User: The target is the NTP pyrophosphohydrolase MazG-like domain-containing protein from Pasteurellaceae: MQQLIKNIEQWAENRNLINGSTPQKQMLKLMEEFGELCGGIARNNPEMIKDAIGDCFVVLVILRKQCKLDEELVYDIHCDNFQDYITSVISSLAQINESLGWDNITVECEISAVVGWLDYIAEYYNLNFQDCIAHAYDQIKDRKGKMIDGVFVKEEDL

The starting binder is a nanobody: QVQLVESGGGLVQAGGSLRLSCAASRRLDGVLLNAWFRQAPGKEREFVAKIFVARGVRTYGDSVKGRFTISRDNAEYLVYLQMDSLKPEDTAVYYCAAYVVNKDGGRYSRYLYWGQGTQVTVSS

This is the structural model for those sequences.
């Protein structure tokens, strides 16, 4: 787990995503990836769920680094009903967005809560959380491109 | 109207131990995590330790890892910080915190409570 996080941070640093983009732009990406997770859940499609869990985690690691949260990422699984994921995660995402630039304690706590939900959703669908993350990293690790106006643009879209 | 109250601070010699306690003025349901922070004179508030309530997952600041232990008594709603192998650099005011997330009628409410702090002084 911690090595995957370091690899994602290094990948993002090498592409100037940490200092060359903003937490606000990263939040938009997070909303996109969470939407894909919801789409996978709505369709009961484990492959879509696996991809989206990994992508959400990558985005959260980058956001955390942009906010200069240098502590070890630690999370816990919520004990709520699985069916509460939509309300609970939406509430956490709103709180993260509202707290950017103001309250890093809240940002860290709510990021950890979202990561806890990602782990729980993975378990619910009989997926391995670390495998989801490794899959997402494997897909981005050799991706090339550059920053344009705070957005990483893949080489193929230039 | 929840108040967090720290206790157990004091003067101790280097290499010694102290146990800090944190109590809430009333039962806190919906605690997501408890944490300890410290602030030395002229320095920014520093993270010390946190514990997530559901599975009891713990993490520590690099400067205290291996020496300090956070724990929670769920029945009594008490949070502890066991501090061993104390150093003069550990001298600070120690604050407990509780991050609470409540669900009421489909609405989430969030509260970050802080204690007033307790002084820990480690002499050479």
């Amino acid at each position: 787990m911690q090595q995957l996080i370091k690899n994602i941070e290094q990948w993002a640093e090498n592409r100037n995503l940490i200092n060359g983009s903003t937490p606000q732009k990263q939040m938009l990406k997070l909303m996109e990836e969470f939407g894909e997770l919801c789409g996978g859940i709505a369709r009961n499609n484990p492959e879509m769920i696996k991809d989206a869990i990994g992508d959400c985690f990558v985005v959260l690691v980058i956001l955390r680094k942009q906010c200069k949260l240098d502590e070890e990422l630690v999370y816990d699984i919520h004990c709520d009903n699985f069916q509460d994921y939509i309300t609970s995660v939406i509430s956490s995402l709103a709180q993260i967005n509202e707290s950017l630039g103001w309250d890093n304690i809240t940002v860290e706590c709510e990021i950890s809560a979202v990561v806890g939900w990602l782990d729980y959703i993975a378990e619910y669908y009989n997926l391995n959380f670390q495998d989801c993350i490794a899959h997402a990293y494997d897909q981005i690790k050799d991706r090339k491109g550059k920053m344009i106006d705070g957005v990483f643009v893949k080489e193929e879209d230039l | 109207q929840v108040q967090l109250v720290e206790s157990g601070g004091g003067l101790v010699q280097a290499g010694g131990s102290l146990r800090l306690s944190c109590a809430a003025s009333r039962r806190l349901d919906g605690v997501l995590l408890n944490a300890w922070f410290r602030q030395a004179p002229g320095k920014e508030r520093e993270f010390v330790a946190k514990i997530f309530v559901a599975r009891g997952v713990r993490t520590y600041g690099d400067s205290v890892k291996g020496r300090f232990t956070i724990s929670r008594d769920n029945a009594e709603y008490l949070v502890y910080l066991q501090m061993d192998s104390l150093k003069p650099e550990d001298t600070a005011v120690y604050y407990c915190a509780a991050y609470v997330v409540n669900k009421d009628g489909g609405r989430y409410s969030r509260y970050l409570y802080w204690g007033q702090g307790t002084q820990v002084t480690v002499s050479s």

Where do they meet?

Model: Numbering each chain sequentially, the nanobody's CDR2 lies along a target loop around V74 and D76. CDR3 covers helical target residues, including S91, C109 and E110, while CDR1 reaches target H78 and C109. All structures and binding outcomes here are computed, not measured.

User: Is predicted binding better after the binder replacements L32M and F52R, or not?

Model: Not better; about unchanged. In CDR1, residue 32 trades target H78 for C109. In CDR2, F52 lies against target V74, Y75, D76 and S112, whereas arginine keeps only V74. Binder K103 gains a salt bridge to target D80, so gains may offset losses. Neither replacement is kept.

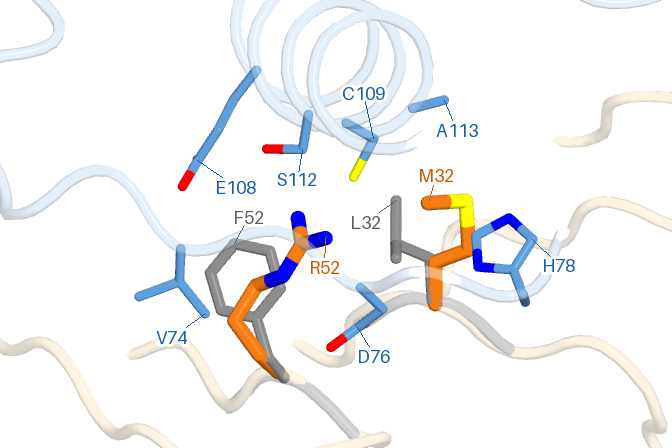
F52R and L32M near target V74, H78 and C109, with the old binder laid onto the new pose, old side chains gray, new ones orange and target residues blue. In every panel, a dashed line is a polar contact in that particular model; the description keeps to bonds found in a majority of the models.

User: Is the L32N and L33Y mutant predicted to improve on the running best?

Model: No, it is a large step backward. These CDR1 leucines touch target H78 and C109 respectively, and the mutant has no reliable pose. Asparagine may be too polar or tyrosine too bulky, but their effects cannot be separated.

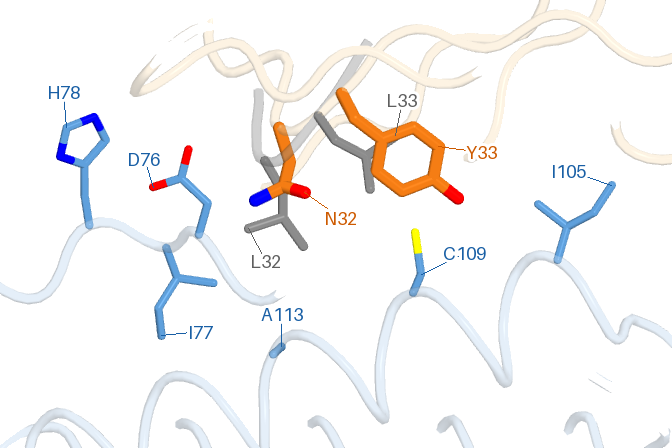
L32N and L33Y near target H78, I105 and C109.

User: Does the model have the nanobody binding better with G106I?

Model: No, about the same. This CDR3 position only grazes target T87, as glycine or isoleucine, so the added bulk seems to find little to grip. Glycine stays.

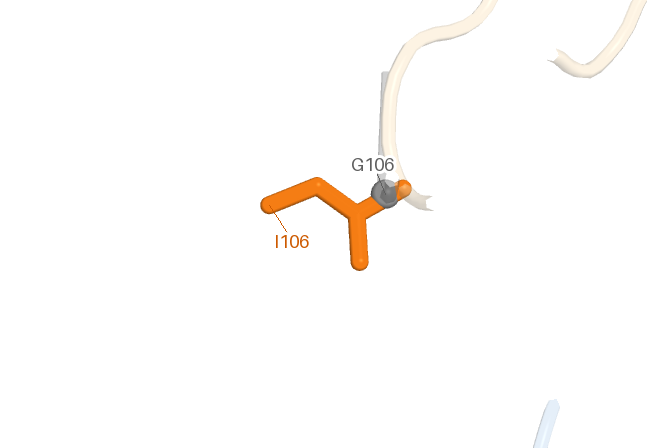
G106I, with no target residue close enough to be drawn.

User: Characterise the predicted binding outcome of Y99V.

Model: Greatly impaired binding. Y99 in CDR3 rests on target C109 and E110 and hydrogen-bonds to E110. With valine, no dependable pose emerges, probably because it lacks both the ring's reach and the hydroxyl.

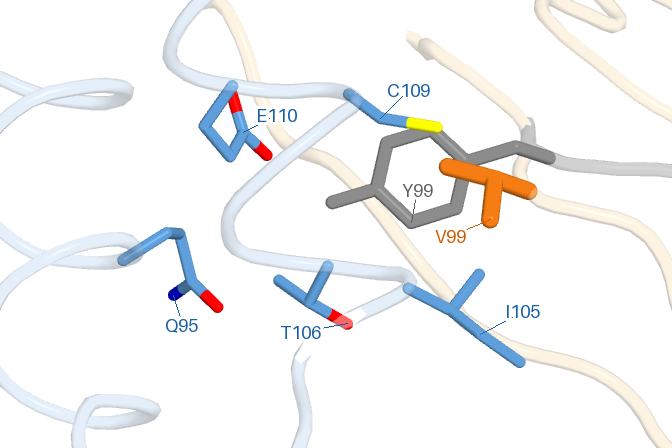
Y99V near target T106, C109 and E110.

User: What is the computed verdict on A54P with L112H: a help, a hindrance, or neither?

Model: A major hindrance, leaving the pose uncertain. The backbone of A54 in CDR2 hydrogen-bonds to target D76, and L112 in CDR3 meets target I105. Proline constrains the backbone and lacks an amide hydrogen, while histidine puts polarity into a greasy contact. Either could be responsible.

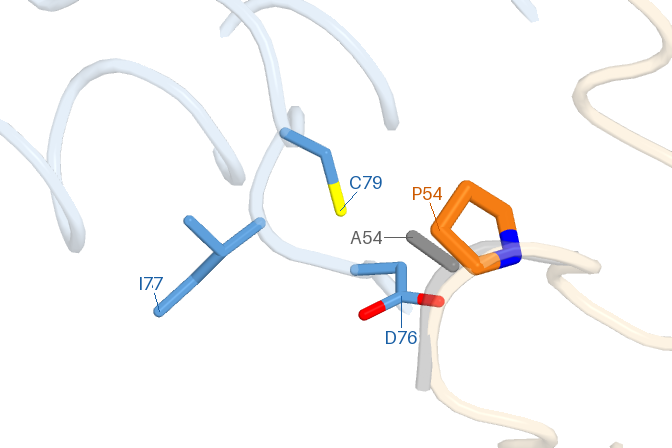
A54P near target D76, I77 and C79, with the mutant laid onto the earlier design's pose.

User: Predict the consequence of Y99F and R110T for target engagement.

Model: Probably much weaker engagement, with no trustworthy pose. Binder R110 in CDR3 hydrogen-bonds to target S91 and S92, touches Q95 and forms a salt bridge with E110. Threonine is short and uncharged, and phenylalanine lacks Y99's hydroxyl. Removing both polar links to target E110 may explain the result.

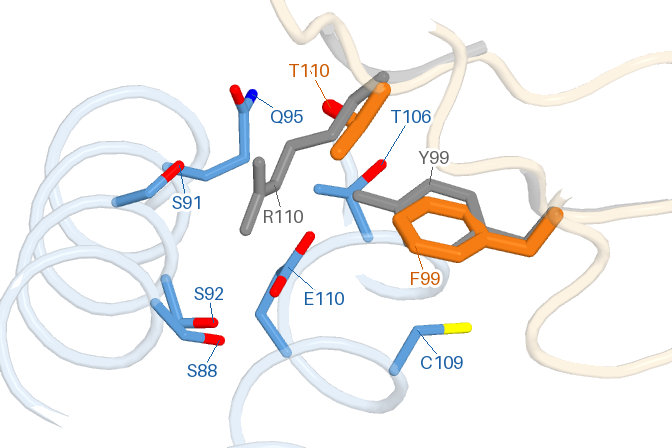
R110T and Y99F near target S91, S92 and E110, with the mutant laid onto the earlier design's pose.

User: Is binding expected to be better after L32F, or not?

Model: Far better, yes. Leucine touches target H78, while phenylalanine settles against C109, S112 and A113. The broad ring plausibly covers these small helical side chains well, outweighing the loss of binder A54's hydrogen bond to target D76. This mutant becomes the running best.

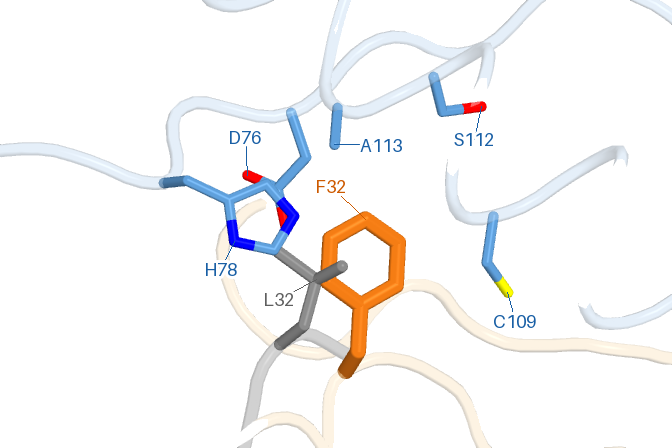
L32F near target H78, C109, S112 and A113.

User: Do the predictions put L33Q with A54R ahead of the running best?

Model: Yes, an improvement. Glutamine keeps residue 33's contact with target C109. A54 now only brushes target D76, but arginine extends across I77, C79 and D80, forming a salt bridge with D80. A positive charge should suit this acidic loop, though neither replacement is tested alone. Binder F32 now lies against target D76, I77, H78 and A113. Both replacements join the running best.

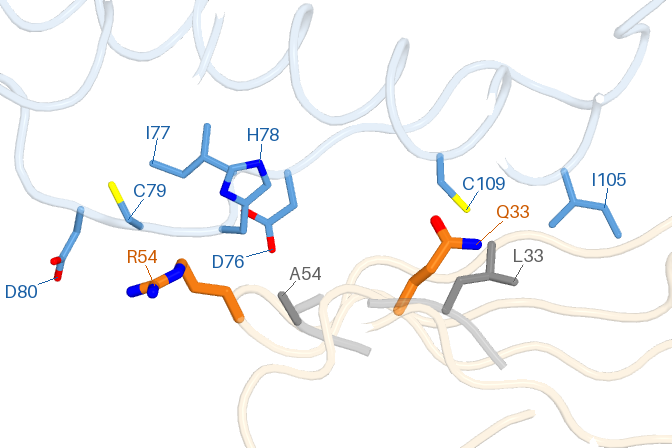
A54R and L33Q near target I77, C79, D80 and C109.

User: Is the nanobody predicted to bind better with R55Q and V57K?

Model: No, worse. R55 in CDR2 forms salt bridges with target D76 and D119; glutamine loses these but keeps the backbone hydrogen bond to D76. K57 retains valine's contact with target V74. The new side chains hydrogen-bond to the target backbone at I77 and Y75 respectively, which apparently does not make up for the losses.

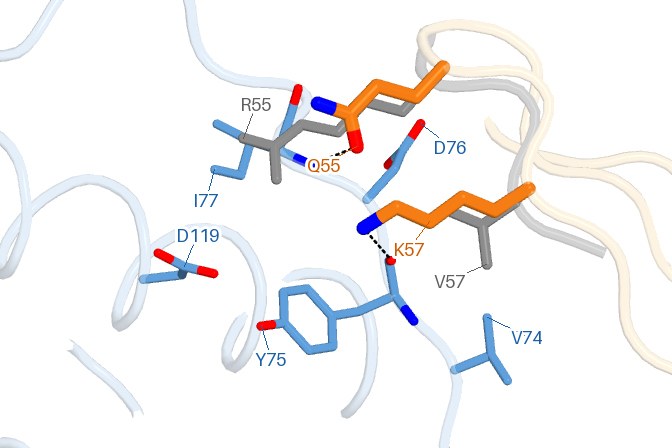
R55Q and V57K near target V74, Y75, D76, I77 and D119.

User: Describe the modelled binding outcome of F32Q with T59L.

Model: Severely impaired binding. Glutamine keeps none of F32's target contacts steadily. In CDR2, leucine still touches target V74 but cannot make T59's hydrogen bond to target E72. Both losses could contribute.

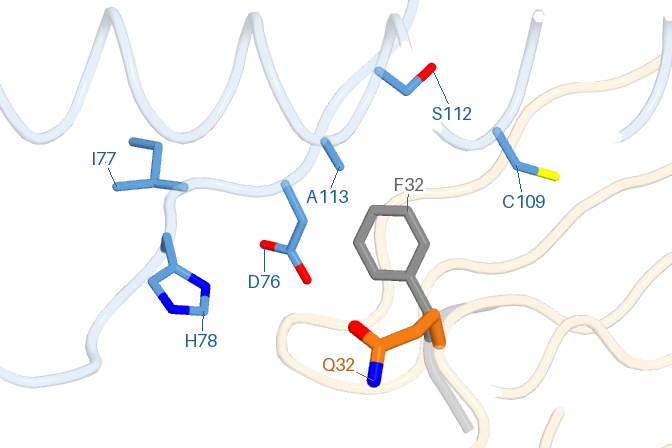
F32Q near target D76, I77, H78 and A113.

User: Is F32L expected to be a help, a hindrance, or neither?

Model: A hindrance. Restoring leucine leaves position 32 without a lasting target contact, and binder R54 no longer packs against target C79 and D80. Being hydrophobic is apparently not enough; the ring's size and shape seem to matter. F32 stays.

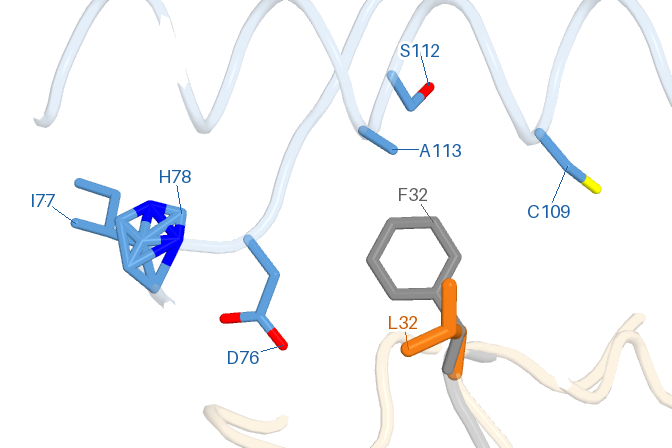
F32L near target D76, I77, H78 and A113.

User: Predict how F32Y and R54E affect target engagement.

Model: Probably far weaker engagement, and the model cannot place the binder reliably. Glutamate replaces the salt-bridge partner of target D80 with a like charge, while tyrosine adds a hydroxyl to the ring lying by target I77 and A113. Repulsion is plausible, but this leaves open whether tyrosine alone is tolerated.

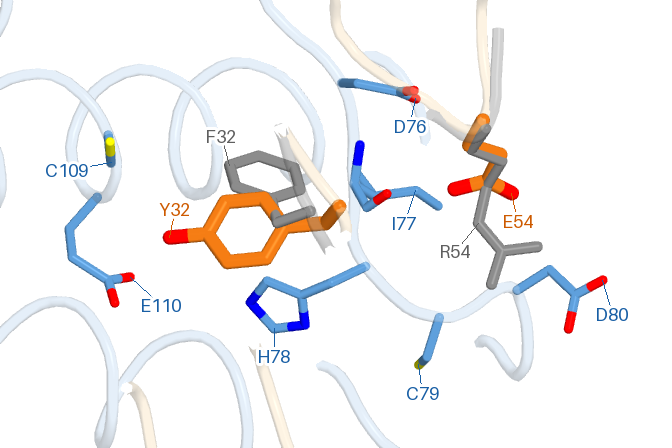
F32Y and R54E near target D76, I77, H78 and D80, with the mutant laid onto the earlier design's pose.

User: Is computed binding better after F32V and Y108W, or not?

Model: It's much worse. Valine fails to hold F32's target contacts. In CDR3, tryptophan covers target T87, S88 and S91 just as Y108 does. That points toward the lost ring at 32, consistent with F32L, without clearing tryptophan.

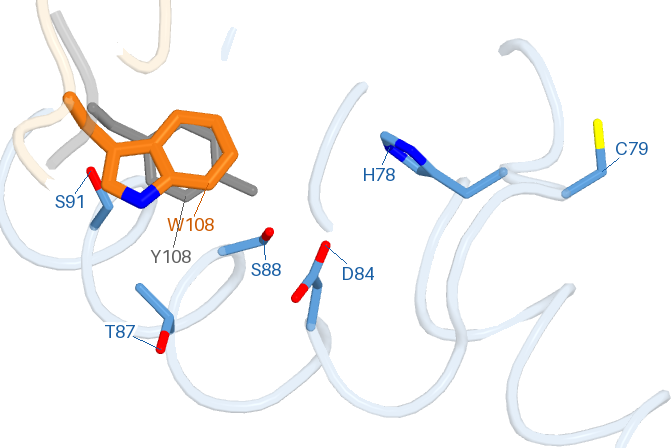
Y108W near target T87, S88 and S91.

User: Is the K50N and Y99K mutant a predicted improvement on the running best?

Model: No, a big step backward, with no credible pose. Asparagine cannot form the salt bridge from K50 in CDR2 to target E108. Y99 now spans target T106, C109 and E110; lysine could in principle pair with E110, but offers no flat ring. Either loss might be decisive.

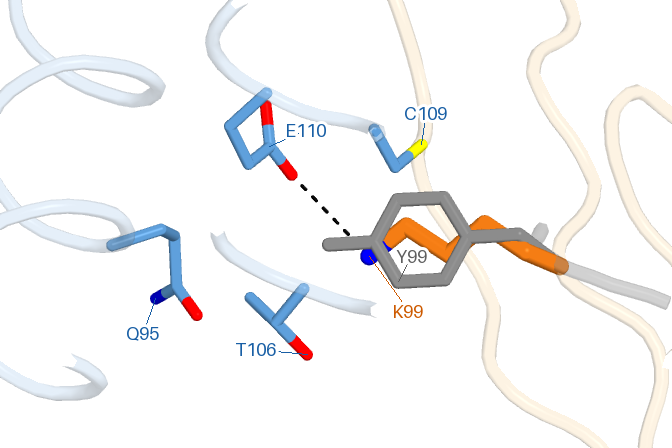
Y99K near target T106, C109 and E110.

User: Does the binder bind better with R55E, according to the predictions?

Model: No, far worse. The backbone hydrogen bond to target D76 survives, but the salt bridges to D76 and D119 disappear, and glutamate sits close to D76's negative charge. Binder F32 also slips off target D76 and I77. This lone replacement suggests that the loop disfavors an acidic neighbor.

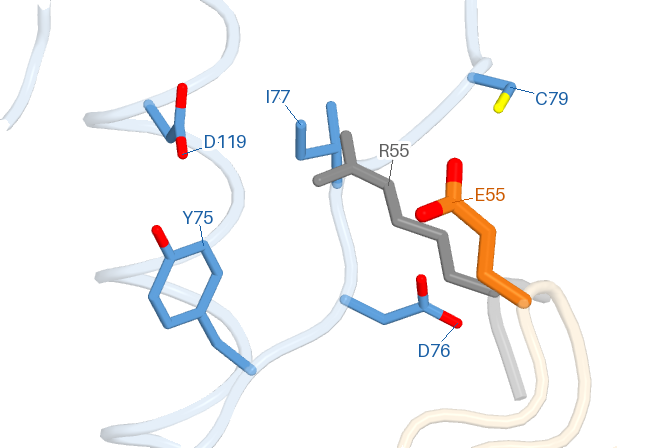
R55E near target D76, I77 and D119.

User: Characterise the expected binding outcome of F52L with Y99I.

Model: Badly impaired binding, without a settled pose. Two rings go: F52 against target V74, Y75, D76 and S112, and Y99 against target T106, C109 and E110. The smaller side chains may cover these surfaces poorly. Given Y99V, position 99 could account for the result by itself.

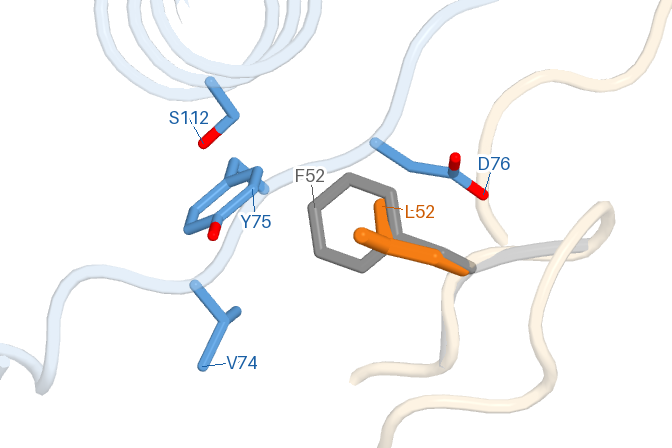
F52L near target V74, Y75, D76 and S112, with the mutant laid onto the earlier design's pose.

User: What is the predicted verdict on F52H with Y108Q: help, hindrance, or neither?

Model: A serious hindrance, and the binder's placement becomes unclear. Histidine puts a smaller, polar ring where F52 meets the target loop, and glutamine removes the ring covering target T87, S88 and S91. Lost packing is a reasonable guess, though the earlier mutant containing F52R cautions against treating F52 as indispensable.

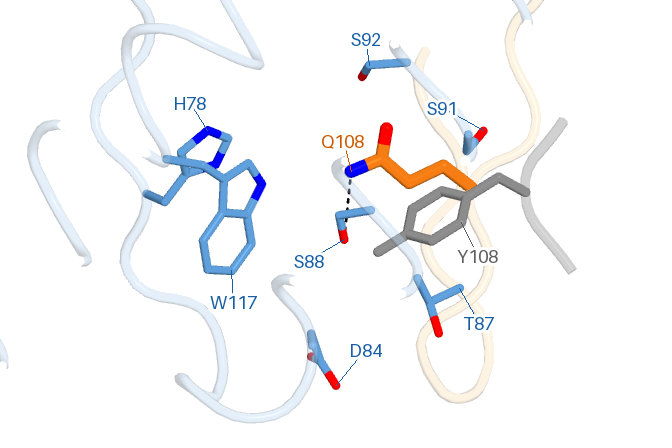
Y108Q near target T87, S88 and S91.

User: Predict the effect of G30N and N102T on target engagement.

Model: Probably stronger engagement. Neither position 30 in CDR1 nor 102 in CDR3 touches the target steadily, before or after, so their contacts do not explain it. Elsewhere, binder R54 loses target C79 but adds a salt bridge to D76, and framework K65 gains one to target E72. The effect may be indirect, through loop shape. Both replacements are kept.

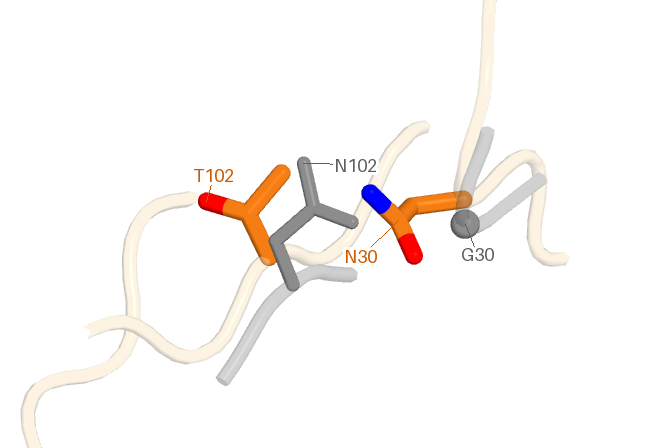
G30N and N102T, with no target residue close enough to be drawn.

User: Which design is best overall?

Model: That latest mutant, carrying G30N, L32F, L33Q, A54R and N102T, is predicted to bind far better than the start: QVQLVESGGGLVQAGGSLRLSCAASRRLDNVFQNAWFRQAPGKEREFVAKIFVRRGVRTYGDSVKGRFTISRDNAEYLVYLQMDSLKPEDTAVYYCAAYVVTKDGGRYSRYLYWGQGTQVTVSS

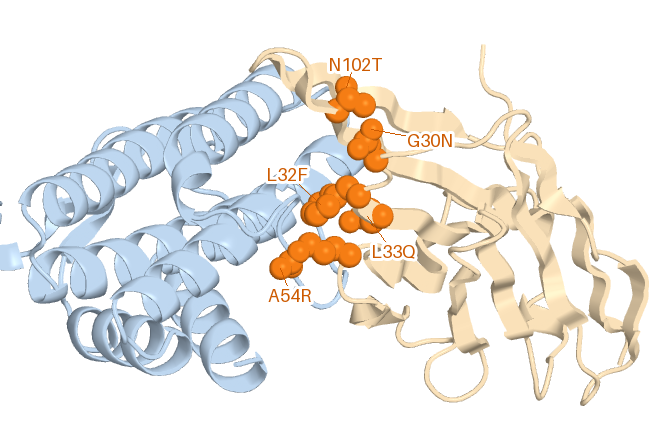
The whole final complex, with the target pale blue, the binder pale orange and side chains that differ from the start as orange spheres.

User: What does this target want from a binder?

Model: The predictions favor aromatic packing with positive charges facing the target's acidic residues. Single replacements give the clearest support to three binder positions: phenylalanine at 32 against target D76, I77, H78 and A113; tyrosine at 99 across target C109 and E110; and arginine at 55 beside target D76.

The favored design also pairs binder R54 with target D76 and D80, K50 with E108, R110 with E110, K103 with D84 and K65 with E72. Binder F52 covers the loop at target V74, Y108 covers the helix at target S88, and F37, L112 and W114 surround target I105. Their individual contributions are less certain, since they change only in combinations or not at all.

The predictions argue against smaller side chains in place of F32 or Y99, and against negative charge at binder 55 and probably 54, where it faces the target's acidic loop.